The target is Immunity protein 22: MNKIDYSDDDDFYDQGFEHKGFVSIWIGLSNDKTDMDIDVLQNLCGVGYYELNNQEINHLDFGLVPIDFLIKDLSYSDTFVDHFMHYSRLKGIDHGRWIIAQYDFKYDPLKIKRPIQNDPIFIGYFHYLTME

The starting binder is a nanobody: EVQLQESGGGLVQAGGSLRLSCAASGSIADVQFLGWYRQAPGKQREVVAVISKSGSTLYVDSVKGRFTISRDNAKNTVYLQMNSLKPEDTAVYYCNVQLRATSFLSEWGKGTLVTVSS

The site centres on a target strand running from Q55 to L60. Around it lie a largely nonpolar patch formed by target T34, V40, I57, H59 and W98, a second formed by L60, F62, V65 and F69, and the charged side chains of E56, K72 and D73. The nanobody meets the first patch with CDR3 and the second with CDR1, CDR2 and part of its framework.

Numbering is sequential along each chain and follows no antibody scheme, and mutations are always in the binder. All structures and outcomes here are computed rather than measured, so real binding may differ.

The first mutant carries Y59N and R100E. Binder Y59 only grazes target F62, while R100 in CDR3 forms a salt bridge with target E56 and a hydrogen bond to S75. Against the starting design, this mutant likely loses on binding. It has no reliable pose, but a glutamate at 100 would plausibly be repelled by target E56.

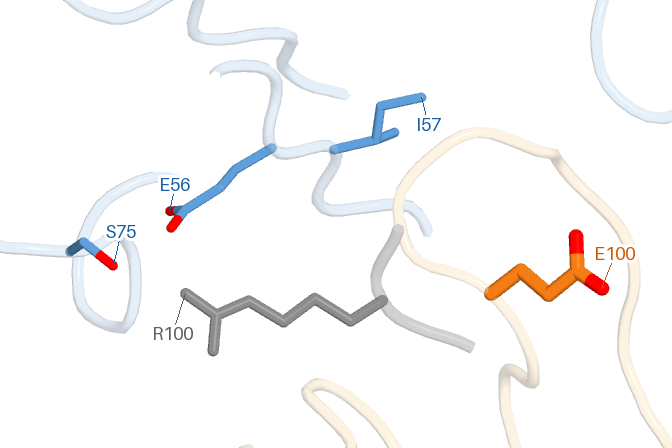
R100E is laid onto the earlier pose near target E56 and S75, with the old side chain gray, the new one orange and the target residues blue. Here and below, any dashes link polar atoms that lie close in one sampled model; only those that persist from model to model count as bonds in the text.

Next come L58W, A101L and F104V. Binder L58 rests on target F62, V65 and F69, A101 brushes the central strand, and F104 sits against target T34, V40, I57, H59 and W98. The predicted affinity falls far below that of the start. No dependable pose emerges. Valine may be too small for the patch under binder F104, though either enlarged residue could also crowd the interface.

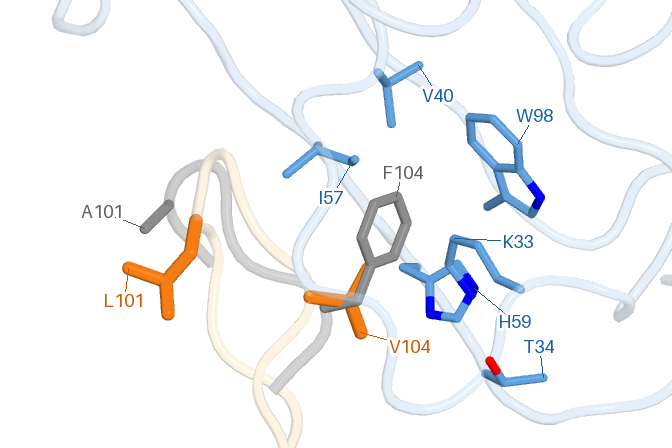
F104V and A101L are shown with target V40, I57, H59 and W98.

Now consider S56D, A101G and L105R. Binder S56 in CDR2 touches target F69 and hydrogen-bonds to K72, while in CDR3, A101 has marginal contacts and L105 no lasting ones. The prediction is enhanced binding, and all three mutations are carried forward. Binder D56 forms a salt bridge with target K72, G101 makes a backbone-to-backbone hydrogen bond with target I57, and R105 just reaches target M36. Both the charge pairing and glycine's freedom to approach the strand may contribute.

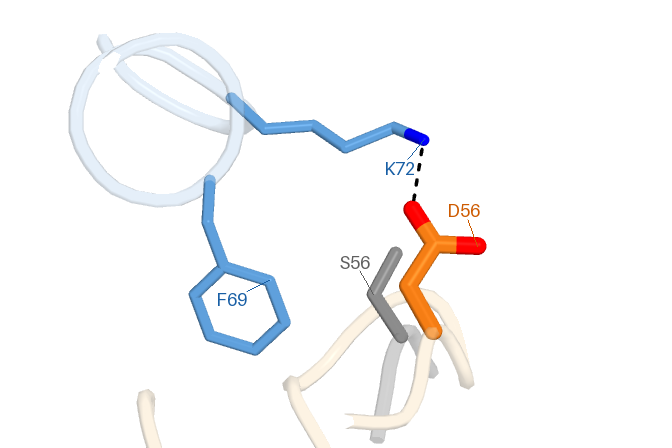
S56D is shown with target F69 and K72.

The next mutant adds V50I, D56W and R100H. In the current model, binder V50 touches target L60, D56 pairs with target K72, and R100 hydrogen-bonds to the backbone of target D73. Compared with the best design so far, it ranks lower for predicted binding. Binder I50 shifts to target F62, W56 lies against target F69 and K72 without a salt bridge, and H100 keeps only glancing contacts. The missing polar bonds may be responsible, along with binder F33 and S52 losing their packing against target F69.

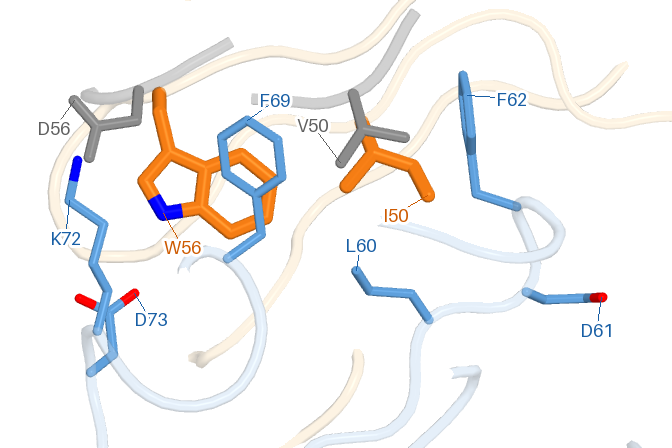
D56W and V50I are shown with target L60, F62, F69 and K72.

Take Q32K, K53Y and S106R. Binder Q32 in CDR1 leans on target N58, K53 skims target D73, and S106 has no steady partner. The modelled affinity seems about the same as that of the best design so far, and the mutations are not kept. New hydrogen bonds join binder K32 to target N58, the Y53 backbone to target D73, and R106 to the backbone of target H59. However, binder F33 and Q98 each lose a contact with target H59, which may offset the gains.

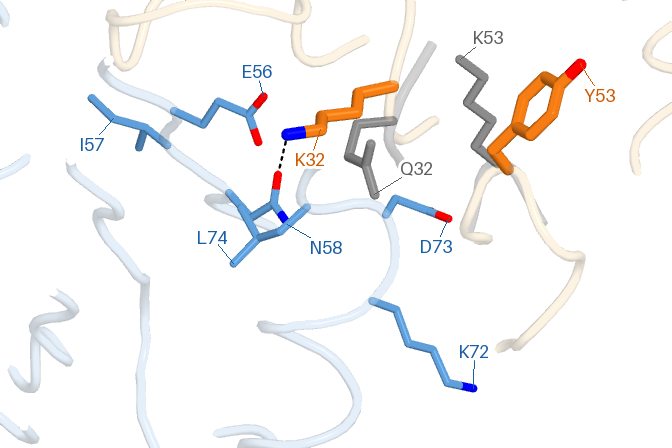
Q32K and K53Y are shown with target N58, K72 and D73.

Another mutant combines S54N, S103E and F104Y. Binder S54 hydrogen-bonds to target D73, S103 grazes target I57, and F104 covers its nonpolar patch. Against the best design so far, this combination likely loses on binding. Binder N54 keeps the hydrogen bond and E103 remains peripheral, but Y104 rests on target T34 and H59, giving up V40, I57 and W98. Binder Q98 also loses its hold on target H59. The added hydroxyl may suit the nonpolar patch poorly.

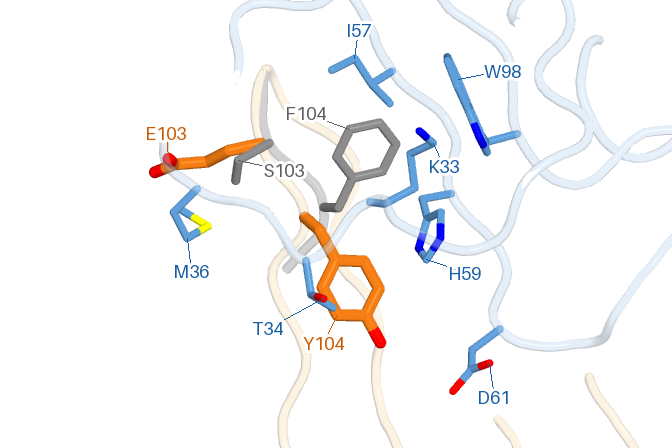
F104Y and S103E are shown with target T34, I57, H59 and W98.

S52F and D56G both lie in CDR2, where the existing residues touch target F69 and the aspartate also pairs with target K72. The predicted affinity trails that of the best design so far by a wide margin. The complex cannot be placed with confidence, but glycine cannot form the salt bridge, and phenylalanine may not fit where serine sits.

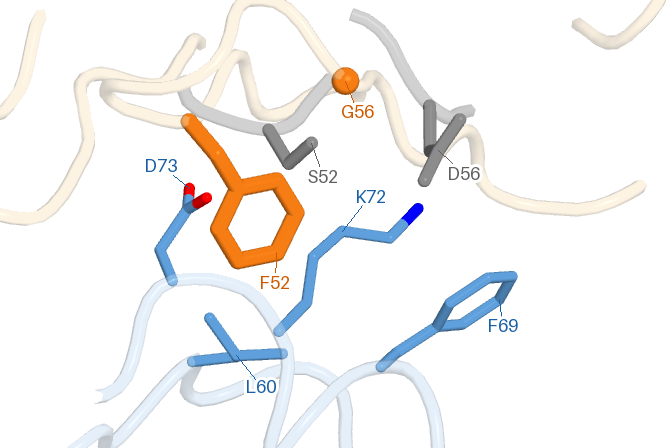
S52F and D56G are shown with target F69, K72 and D73.

Turn to S52G, G101D and F104I. Binder S52 contacts target F69, G101 bonds to the backbone of target I57, and F104 lies on target V40, I57, H59 and W98. The prediction is reduced binding, with no trustworthy pose to inspect. Glycine may give up the packing at 52, aspartate may hinder the approach to the strand, and isoleucine lacks the flat face of an aromatic ring.

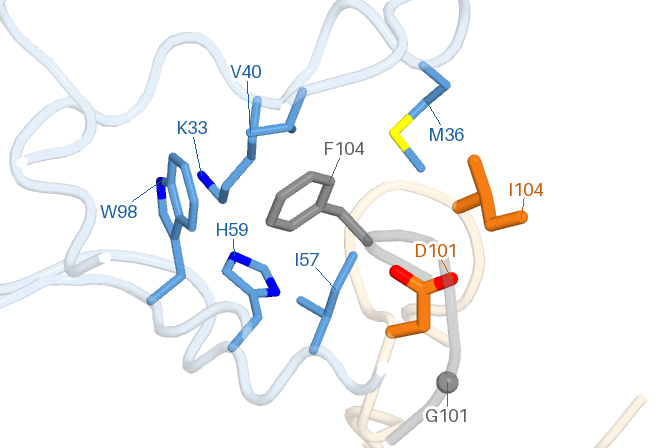
F104I and G101D are laid onto the earlier pose near target V40, I57, H59 and W98.

The next set is S52H, S54G and F104M. It replaces the two serines facing target F69 and D73, and the ring beside target W98. This mutant ranks far below the best design so far for predicted binding. Its contacts are uncertain. Flexible methionine may be a poor substitute for a rigid ring, but the CDR2 mutations could matter as much.

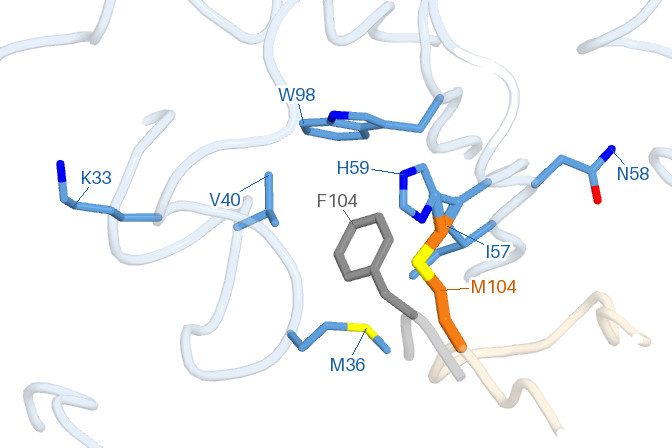
F104M is shown with target V40, I57, H59 and W98.

V50Y, N96L and F104I come next. Binder V50 meets target L60, N96 has no regular contact, and F104 occupies its usual patch. The computed affinity appears much lower than that of the best design so far. No clear pose is found, so crowding by tyrosine at 50 and loss of the ring at 104 are only possible explanations.

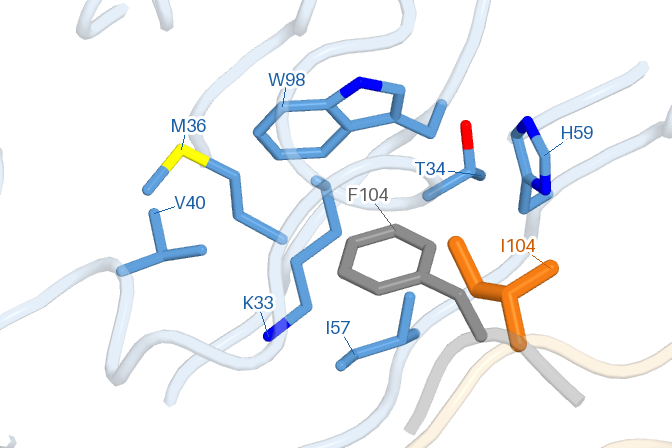
F104I is shown with target V40, I57, H59 and W98.

S52D and G101D put aspartates where the binder touches target F69 and the backbone of target I57. Against the best design so far, the pair likely loses on binding. The pose is unresolved, but both new charges would lie near acidic target residues, D73 and E56 respectively, so repulsion is plausible.

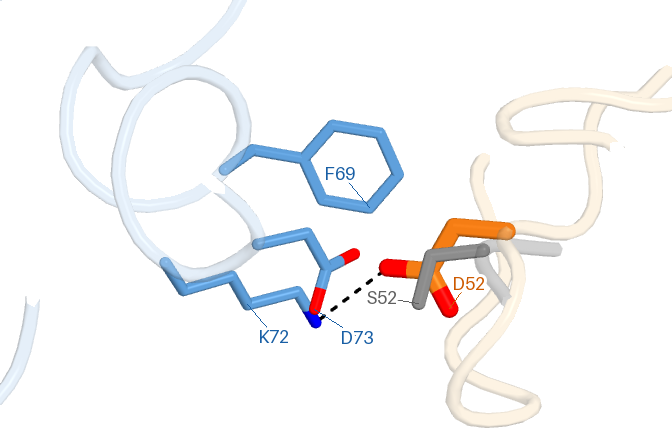
S52D is shown with target F69, K72 and D73.

Now take S54G, Q98F and G101S. Binder S54 bonds to target D73, Q98 in CDR3 bonds to target H59 and touches L60, and G101 pairs with target I57. The expected affinity trails that of the best design so far. Binder S101 keeps the backbone bond, but G54 hardly reaches target D73, and F98 lies against target H59, L60 and D61 without a hydrogen bond. The added packing apparently fails to repay the lost polar contacts.

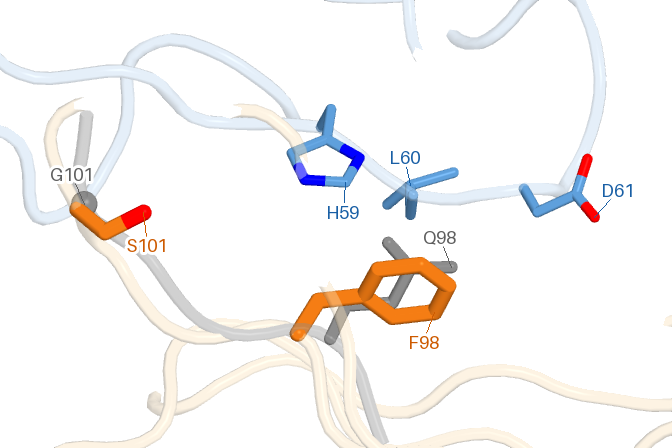
Q98F and G101S are shown with target H59, L60 and D61.

Consider R100K, G101F and F104Y, all in CDR3. Binder R100 and G101 bond to the target backbone at D73 and I57, and F104 spans the patch around target W98. The prediction is weaker binding than for the best design so far. Binder K100 forms a salt bridge with target E56, but F101 has no stable contact and Y104 retains only target H59. Binder Q32 and Q98 lose contacts too, suggesting that the bulkier loop seats poorly along the strand.

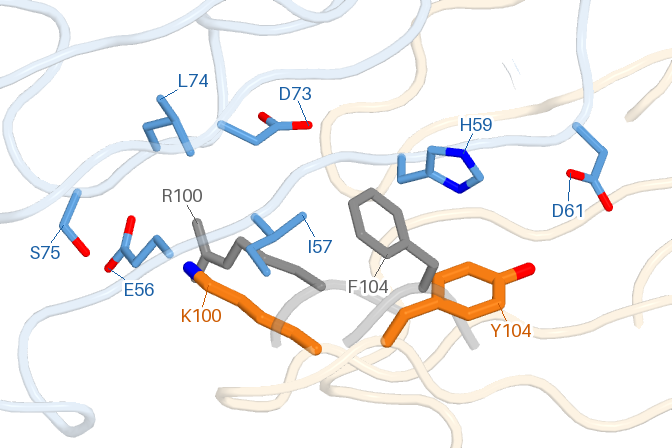
F104Y and R100K are shown with target E56, I57, H59 and D73.

Another mutant carries I28T, K53R and Q98S. Binder I28 has no steady partner, K53 grazes target D73, and Q98 contacts target H59 and L60. It ranks above the best design so far for predicted binding, and all three mutations are kept. Binder T28 and R53 gain no contacts, while S98 hydrogen-bonds to the backbone of target H59. The binder's R105 backbone now also bonds to target H59, and binder Q32 to target D73. A small polar residue at 98 may let the chains settle closer, although its effect is not isolated.

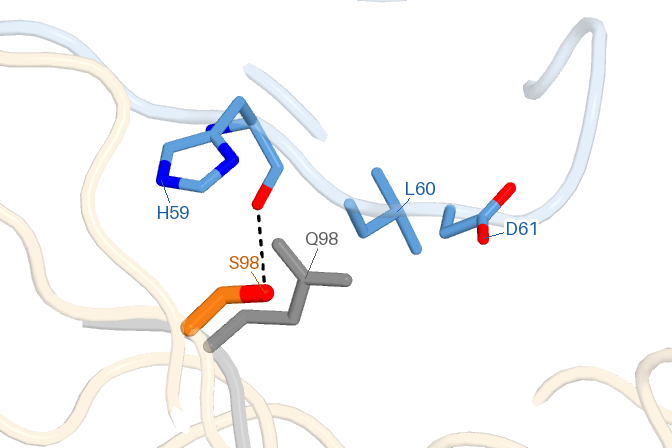
Q98S is shown with target H59, L60 and D61.

Next are L34M in CDR1 and L99F in CDR3. Binder L34 makes no lasting target contact, and L99 only brushes target I57 and H59. The modelled affinity seems higher than that of the best design so far, so both mutations are carried forward. The new residues touch the target no more than the old ones, and the contacts do not explain the gain.

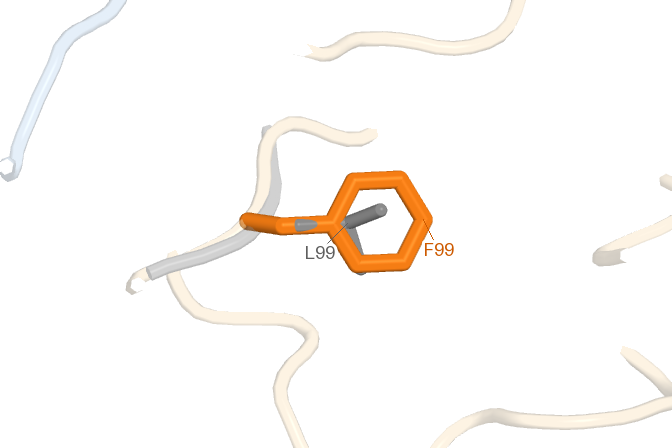
L99F is shown, with no target residue close enough to be drawn.

Now consider T57V and R100H. Binder T57 skims target F69, while R100 by now forms a salt bridge with target E56, hydrogen-bonds to S75 and the D73 backbone, and lies against N58 and L74. Against the best design so far, this mutant likely loses on binding. Binder V57 stays marginal. H100 touches target E56 and L74 and bonds to N58, but lacks arginine's polar links, and binder Q32 and S54 each lose a contact. Histidine is probably too short and too weakly charged to replace arginine here.

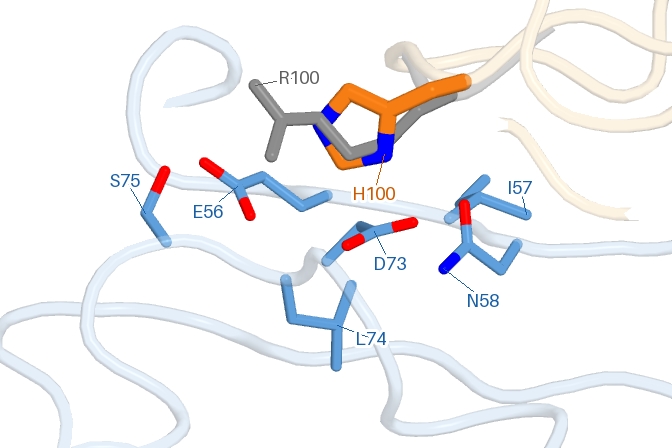
R100H is shown with target E56, N58, D73, L74 and S75.

The best design overall carries I28T, L34M, K53R, S56D, Q98S, L99F, A101G and L105R, and is predicted to bind far better than the start. Its sequence is: EVQLQESGGGLVQAGGSLRLSCAASGSTADVQFMGWYRQAPGKQREVVAVISRSGDTLYVDSVKGRFTISRDNAKNTVYLQMNSLKPEDTAVYYCNVSFRGTSFRSEWGKGTLVTVSS

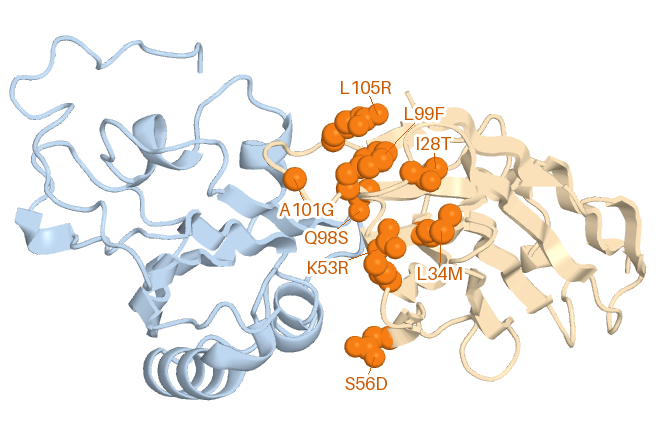
The whole final complex is shown with the target pale blue, the binder pale orange and the side chains that differ from the start as orange spheres.

The predictions favor a binder whose CDR3 lies close along the target's central strand, with a small polar serine at 98 and glycine at 101 bonding to the backbone of target H59 and I57. They favor arginine at 100, reaching target E56, D73 and S75, and phenylalanine at 104 on the patch around target V40, I57 and W98. In CDR2 they favor aspartate at 56 opposite target K72, and serines at 52 and 54 beside target F69 and D73. Binder F33, V47, V50 and L58 supply nonpolar cover for the patch around target F62 and F69. Binder M34 and F99 are favored as a pair, for reasons that remain unclear.

The predictions argue against replacing binder F104, R100 or S52, adding bulk or charge at 101, enlarging V50, or removing the charge at 56. Every mutant changes several residues at once, so these preferences are inferences, best supported where different substitutions at one position point the same way.